# Nanobody mutations against an E. coli adenylyltransferase/cytidyltransferase family protein

The nanobody covers a patch of β-strands, with flanking helices and loops, on an Escherichia coli protein of the adenylyltransferase/cytidyltransferase family. Structures and binding changes all come from a computational model that judges predicted interfaces, and none is measured.

Target sequence: MKRFVTGLVVGKFAPLHCGHERLINTALAQCEELFIISYSVPEMPDCEPEKRLTWLQVRFPRATVLVLTPELIARYNFPAIPHNDADADIHRHYVATLCLQ

Starting nanobody: QVQLQESGGGLVQPGGSLRLSCAASGRISSKYLFSWFRQAPGKEREFVAVANRSGVFRFYADSVQGRFTVSRDDAKNTVYLQMNSLKPEDTAVYYCAILDTSRLRGYIEYWGQGTQVTVSA

Computed backbone of the complex, before any changes:
């Protein structure tokens, strides 16, 4: 594990799947610190922000988790979340924007 | 119980620079986001900048992007706001705040007392 690597993982995690867990566990193994951002527009049934926060915190207690809600977006001027239906390039651009700040 | 104390405010000419500090006392969690807000006379408090503890995540309001830089000294439990190319419209009371990201229900924010920044010829 490299002590100097800080990591950022961004995704919907609505819901949290085994594939997500493998990705995040790989990141935790490579990073001293990991920050996870979860976003979803629209919010999905049974994947409310409180549930997503709980799932990620319970499964990855070493990570810092931020769930983006409309309230946080407005309050902190975070970039507008692309709709879940947006194509992958738009989502990749959004993620890059969050990472480059 | 986290207490925040801002410092470094003052009077500066347009185009000048200031560095604000925010010292946090109490236990500092890796789950905290550290932020700066400001309130000009007659206006509502507005977001300026935010960073997480490690600095991996940083974000700025459009009005200050490229001019202000947020940074942290984790050993000192202090967050800084470097303000360059100051304009009269940056005149405000600047507040340090902490968002506890571990909770969504009734988001918990801790606030400092504020420090005055005045940009005037």

Numbering runs sequentially along each chain and follows no antibody scheme. Each variant is compared with the baseline, the leading design at that point. Mutations are always in the binder, and the residues they contact belong to the target.

## S30->V and L99->I

In CDR1, the backbone of S30 hydrogen-bonds to target T64, while L99 in CDR3 rests against target Y76. Predicted affinity falls. I99 still meets Y76, but V30 loses the hydrogen bond, perhaps the costlier change.

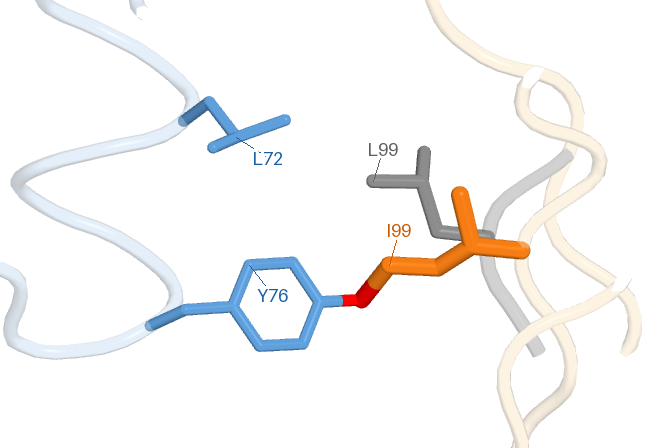
L99->I beside target L72 and Y76, with the old side chain gray, the new one orange and target residues blue. Only one of the repeated predictions is pictured each time, with dashes for its possible hydrogen bonds; a bond that most other predictions lack is treated as absent in the text.

## V56->W, L104->V and I108->D

V56 in CDR2 touches target T6. In CDR3, L104 lies against P49, E50, L53 and V67, and I108 has no lasting partner. The variant comes out ahead in the prediction and becomes the baseline.

W56 spreads across T6, L8, F35 and C99. V104 shifts to V58 and makes a backbone hydrogen bond to T54, while D108 stays unengaged. A broad indole plausibly suits this largely nonpolar patch, though its contribution is not isolated.

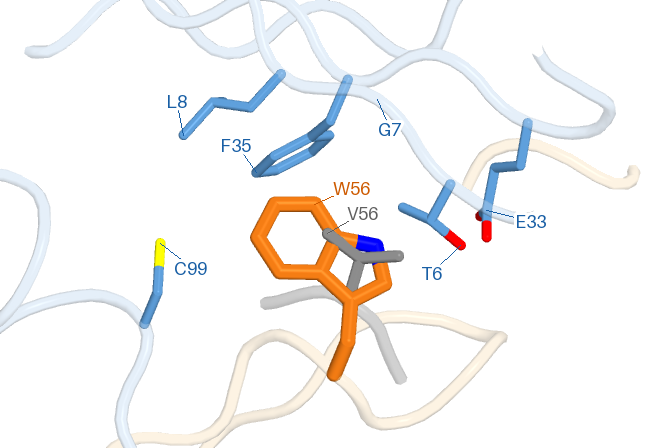
V56->W with target T6, L8, F35 and C99.

## Y107->F

Y107 in CDR3 contacts target L53 and hydrogen-bonds to the backbone of V67. The mutant is expected to be a weaker binder. F107 sits against E71 and L72 instead, suggesting that the hydroxyl helps position the ring in this baseline.

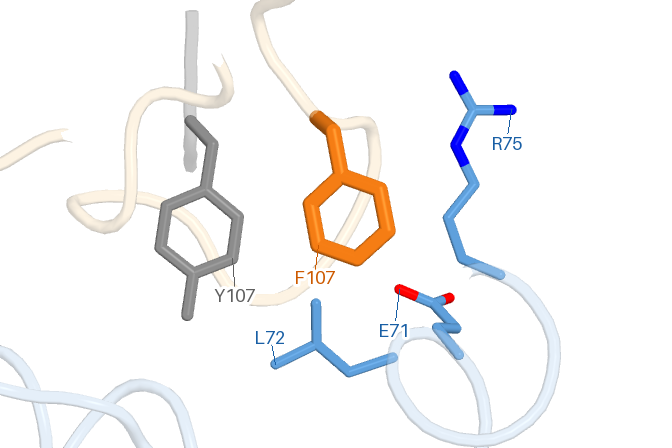
Y107->F near target E71, L72 and R75, with the old binder overlaid on the new pose.

## R58->I

R58 in CDR2 only grazes target L98, C99 and Q101. Isoleucine is predicted to be tolerated, with no clear gain, so the baseline stays. I58 is similarly peripheral, which may explain why the charge matters little.

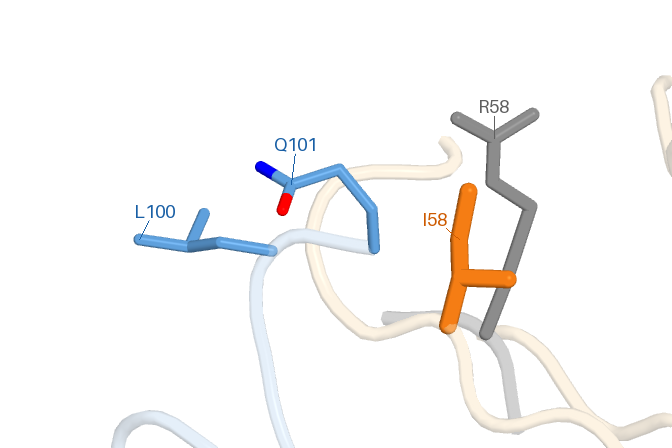
R58->I beside target L100 and Q101.

## R103->Y

R103 in CDR3 hydrogen-bonds through its backbone to target Q57. Predicted affinity holds about level, and arginine stays. Y103 keeps the bond, which needs no particular side chain.

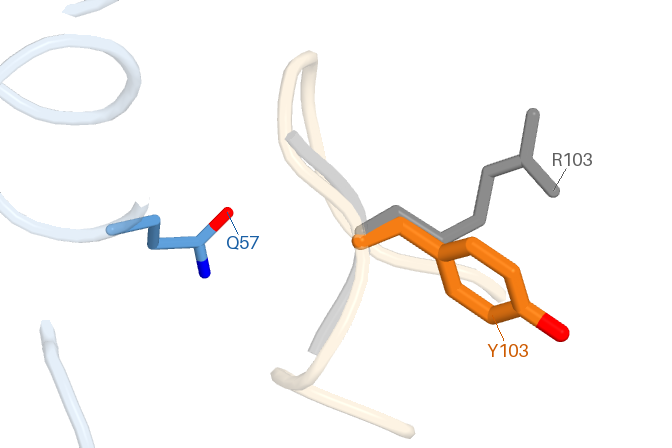
R103->Y beside target Q57.

## N52->D

N52 in CDR2 brushes target E33. By the model, the variant is about as likely to bind, and it is not adopted. D52 meets F35, while binder S54 loses its hydrogen bond to E33, so gain and loss may cancel.

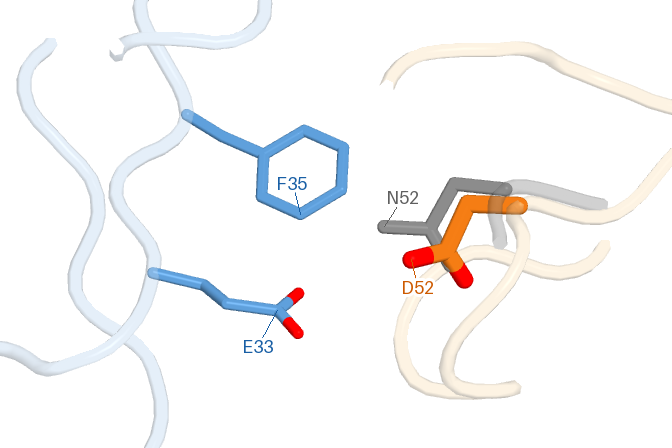
N52->D with target E33 and F35.

## S102->H and V104->Q

S102 in CDR3 skims target Q57, while V104 contacts V58 and bonds through its backbone to T54. The pair is predicted to be tolerated, leaving the baseline unchanged. Both new residues reproduce those contacts, so their extra polar groups apparently add little.

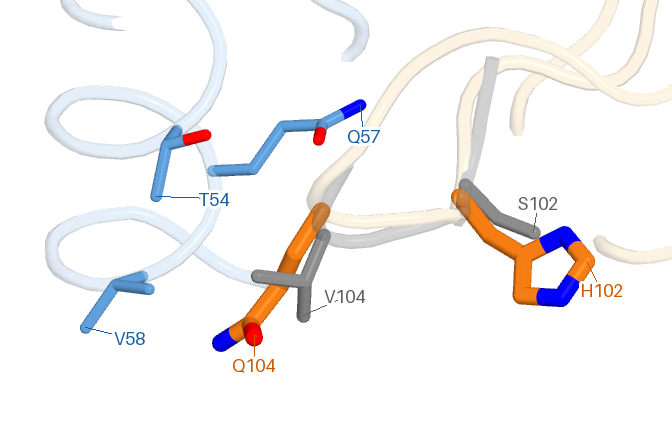
V104->Q and S102->H near target T54, Q57 and V58.

## L33->V, L99->F and R103->S

L33 in CDR1 lies against target F35 and L66, L99 lightly touches L72 and Y76, and R103 has its backbone bond to Q57. The variant is far less likely to bind, by the model. No reliable complex emerges, so contacts cannot identify the cause.

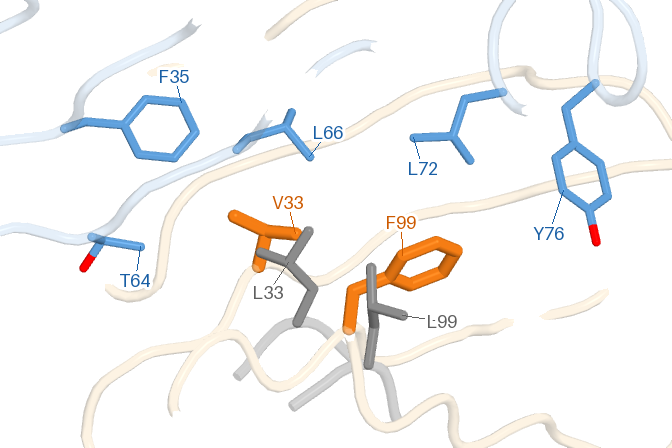
L33->V and L99->F with target F35, L66, L72 and Y76.

## S30->H and K31->R

S30 now only grazes target T64. Its CDR1 neighbor K31 contacts T64 and hydrogen-bonds to the backbone of P61 and A63. Predicted affinity rises, and both mutations join the baseline.

H30 takes over the bonds to P61 and A63 and restores the backbone bond to T64, while R31 reaches Q57. Exposed backbone in this target loop offers partners for polar side chains, and the pair probably benefits from dividing the work.

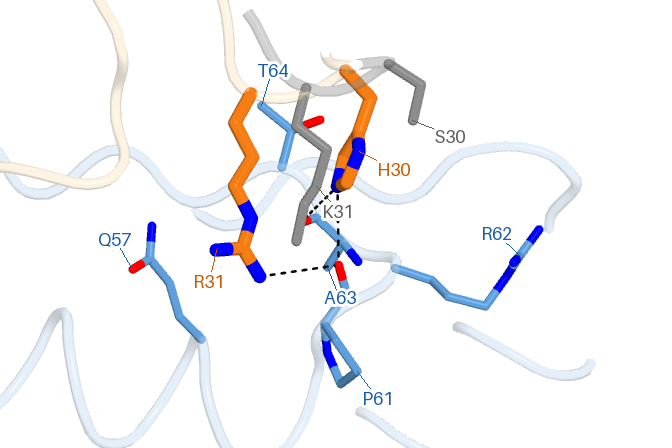
K31->R and S30->H with target Q57 and P61 through T64.

## L33->F

In this baseline, L33 makes only glancing contact with target L66 and Y76. The mutation is predicted to be strongly damaging. F33 engages F35, T64 and L66, but binder H30 loses its bonds to P61, A63 and T64. The ring probably displaces CDR1, trading well-placed hydrogen bonds for nonpolar contact.

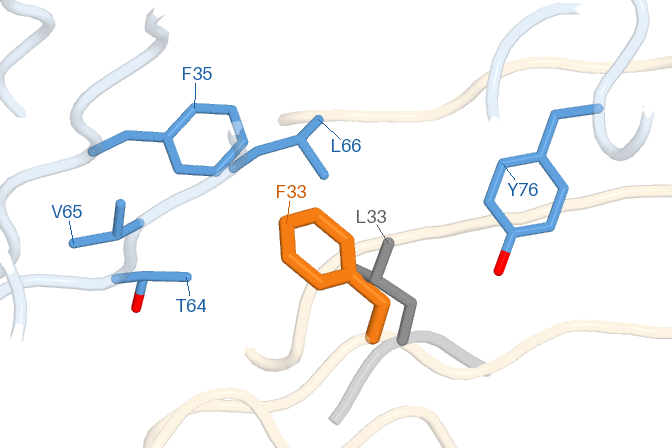
L33->F among target F35, T64, L66 and Y76.

## F57->L and R105->Y

F57 in CDR2 nestles among target F35, F78, L98 and C99, while R105 in CDR3 brushes E50 and E71. Predicted affinity falls sharply. L57 retains only F35, Y105 skims T54 and Q57, and binder H30 loses its bonds to P61 and A63. Leucine may underfill the hydrophobic site, though losing a positive charge near the glutamates could also matter.

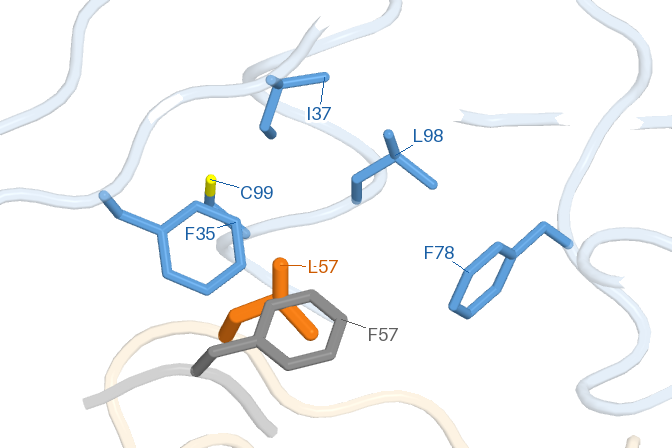
F57->L with target F35, F78, L98 and C99.

## S54->R, F57->H and D108->L

S54 in CDR2 hydrogen-bonds to target E33, F57 occupies its hydrophobic site, and D108 has no stable partner. This variant comes out far behind in the prediction. The model finds no trustworthy placement. Polar histidine may suit the site poorly, but any of the mutations could be responsible.

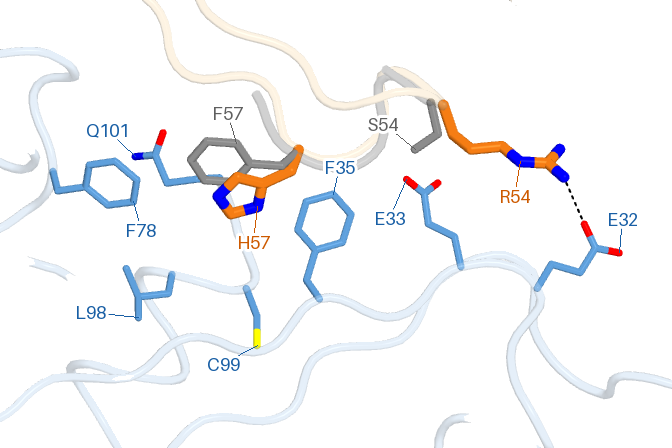
F57->H and S54->R near target E33, F35, F78 and L98.

## H30->Q, L33->I and L99->W

H30 bonds to target P61, A63 and T64, L33 grazes L66 and Y76, and L99 leans on Y76. The variant is expected to be a much weaker binder. W99 reaches L66, L72 and Y76, and I33 remains marginal, but Q30 makes none of histidine's hydrogen bonds. Added bulk again accompanies a loosened CDR1, a plausible source of the loss.

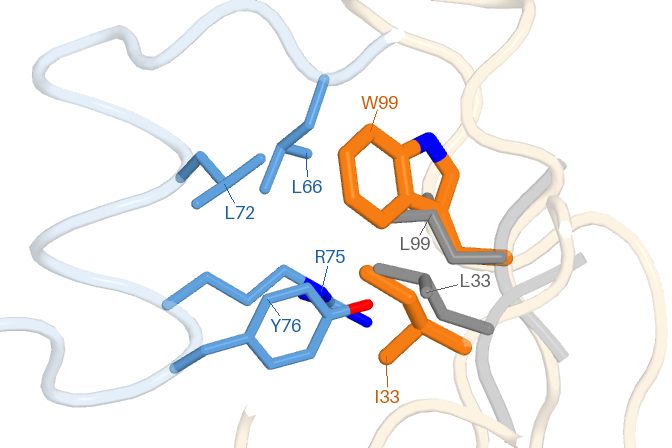
L99->W and L33->I with target L66, L72, R75 and Y76.

## L99->G

L99 rests against target Y76, and glycine removes that side chain entirely. The mutation is predicted to be advantageous and enters the baseline.

G99 has no persistent contact. Elsewhere, binder H30 exchanges its bond to A63 for one to the R62 backbone, and binder N52 gains contact with F35. Extra room or backbone freedom may let the loops settle better, consistent with the predicted losses in variants carrying isoleucine, phenylalanine or tryptophan here.

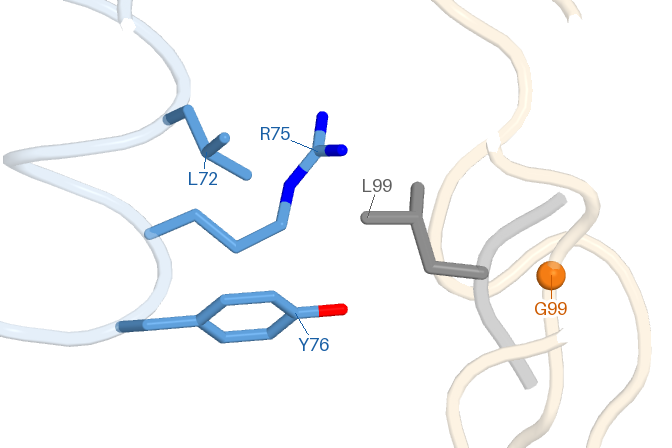
L99->G beside target L72, R75 and Y76.

## R103->W and V104->Y

R103 now just skims target L53, while V104 sits against E50 and L53. Predicted affinity drops. W103 finds no steady partner, and Y104 meets P49, E50 and T69. Binder R31 loses Q57 and P61, hinting that the larger rings shift the wider interface.

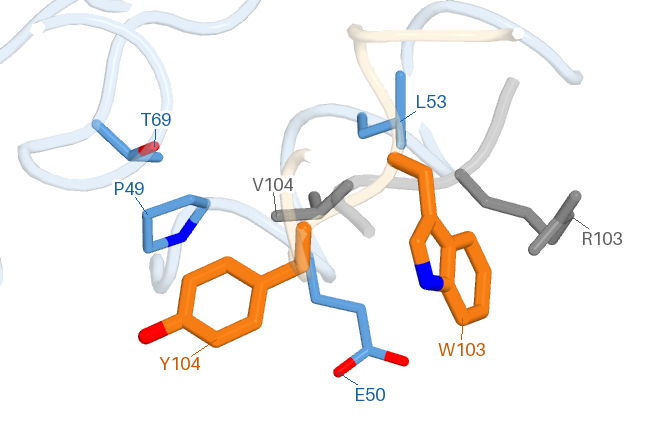
V104->Y and R103->W near target P49, E50, L53 and T69.

## R103->L

Here R103, with its faint contact to target L53, changes alone. The variant is less likely to bind, by the model. L103 is equally marginal, so local contacts do not explain the result. An indirect effect is possible, since binder H30 loses R62 and binder R31 loses P61.

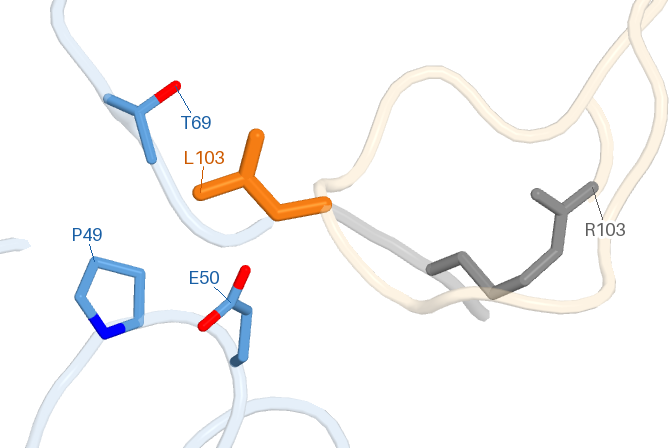
R103->L near target P49, E50 and T69, with the old binder overlaid on the new pose.

## F57->Y and F59->M

F57 contacts target F35, L66, F78, L98 and C99, and F59, also in CDR2, covers F78, P79 and L98. The pair comes out far behind in the prediction. Y57 reaches L8, I37 and Q101 and bonds to the L98 backbone, but leaves L66 and C99. M59 touches F78 and Q101. The new hydrogen bond apparently cannot compensate for rearranging the aromatic cluster.

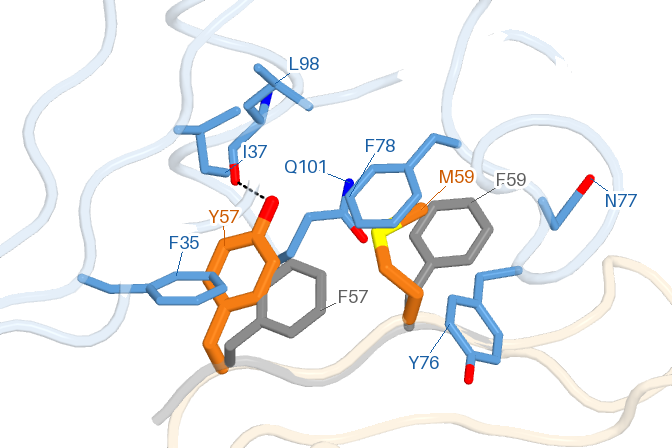
F57->Y and F59->M with target F35, I37, F78, L98 and Q101.

## R31->S, S35->W and F57->L

R31 hydrogen-bonds to target Q57 and the P61 backbone, S35 at the end of CDR1 brushes Y76, and F57 fills its hydrophobic site. The combination is predicted to be severely damaging. No dependable complex is obtained, leaving lost bonds, crowding and an underfilled site as untested explanations.

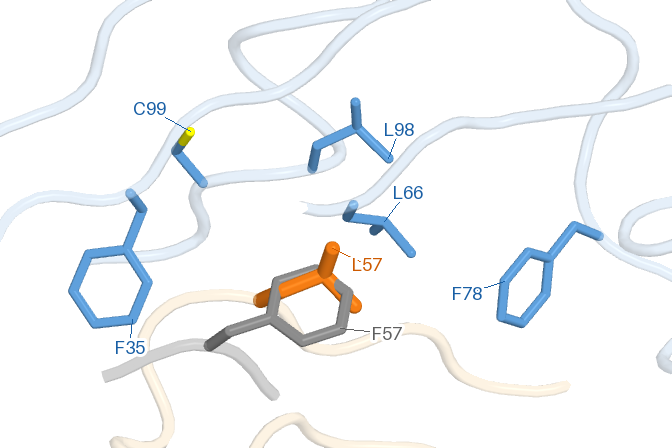
F57->L with target F35, L66, F78, L98 and C99.

## N52->W and Y107->E

N52 hydrogen-bonds to target E33 and touches F35, while Y107 now lies across L66, L72, R75 and Y76. Predicted affinity falls steeply. W52 contacts F35 and L66 but lacks the E33 bond, E107 disengages, and binder H30 loses R62 and T64. Crowding at position 52 and losing the ring at 107 may both contribute.

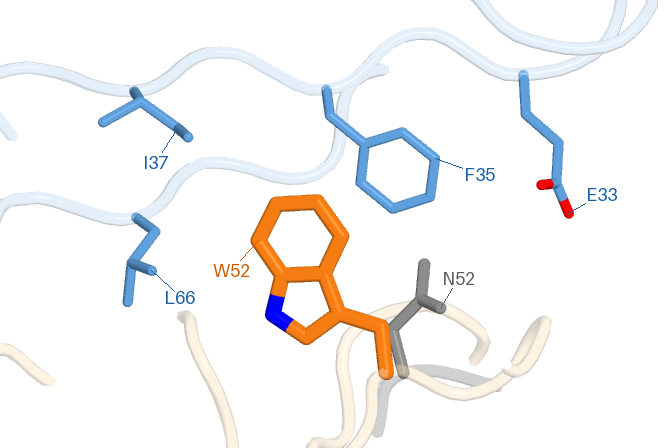
N52->W with target E33, F35, I37 and L66.

## The final design and what the target wants

The best design carries S30->H, K31->R, V56->W, L99->G, L104->V and I108->D. It is expected to be a much stronger binder than the start, and its interface is modelled with confidence.

Final nanobody: QVQLQESGGGLVQPGGSLRLSCAASGRISHRYLFSWFRQAPGKEREFVAVANRSGWFRFYADSVQGRFTVSRDDAKNTVYLQMNSLKPEDTAVYYCAIGDTSRVRGYDEYWGQGTQVTVSA

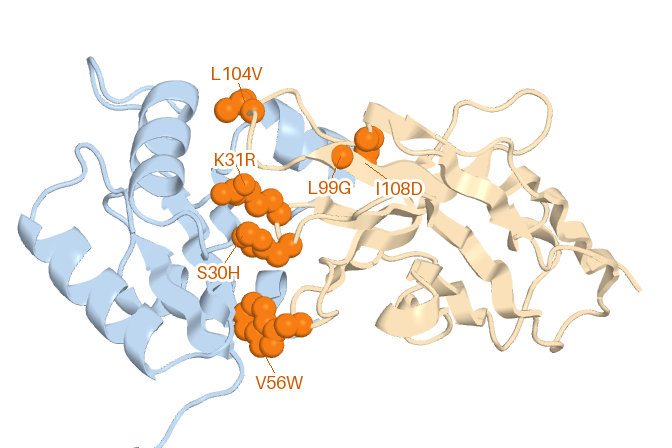
The final complex, with the target pale blue, the binder pale orange and mutated side chains as orange spheres.

The predictions favor aromatic cover for the target's hydrophobic surface. Binder W56, F57 and F59 together span L8, F35, L66, F78, L98 and C99. Binder Y107 and framework residues F37 and F47 gather around target Y76. Every variant replacing F57 falls far behind in the prediction, although each carries other mutations.

Around that core, the model favors polar partners. Binder H30 and R31 hold target Q57 and the backbone from P61 to T64, while binder N52 and S54 bond to E33. Binder R105 and D108 form salt bridges with target E71 and R75, respectively. Binder positions 58 and 102 appear more permissive.

The predictions favor glycine at binder position 99 and disfavor phenylalanine at 33, leucine at 103 and removing the hydroxyl at 107. Above all, they argue against bulk that gains local contact at the expense of CDR1's hydrogen bonds.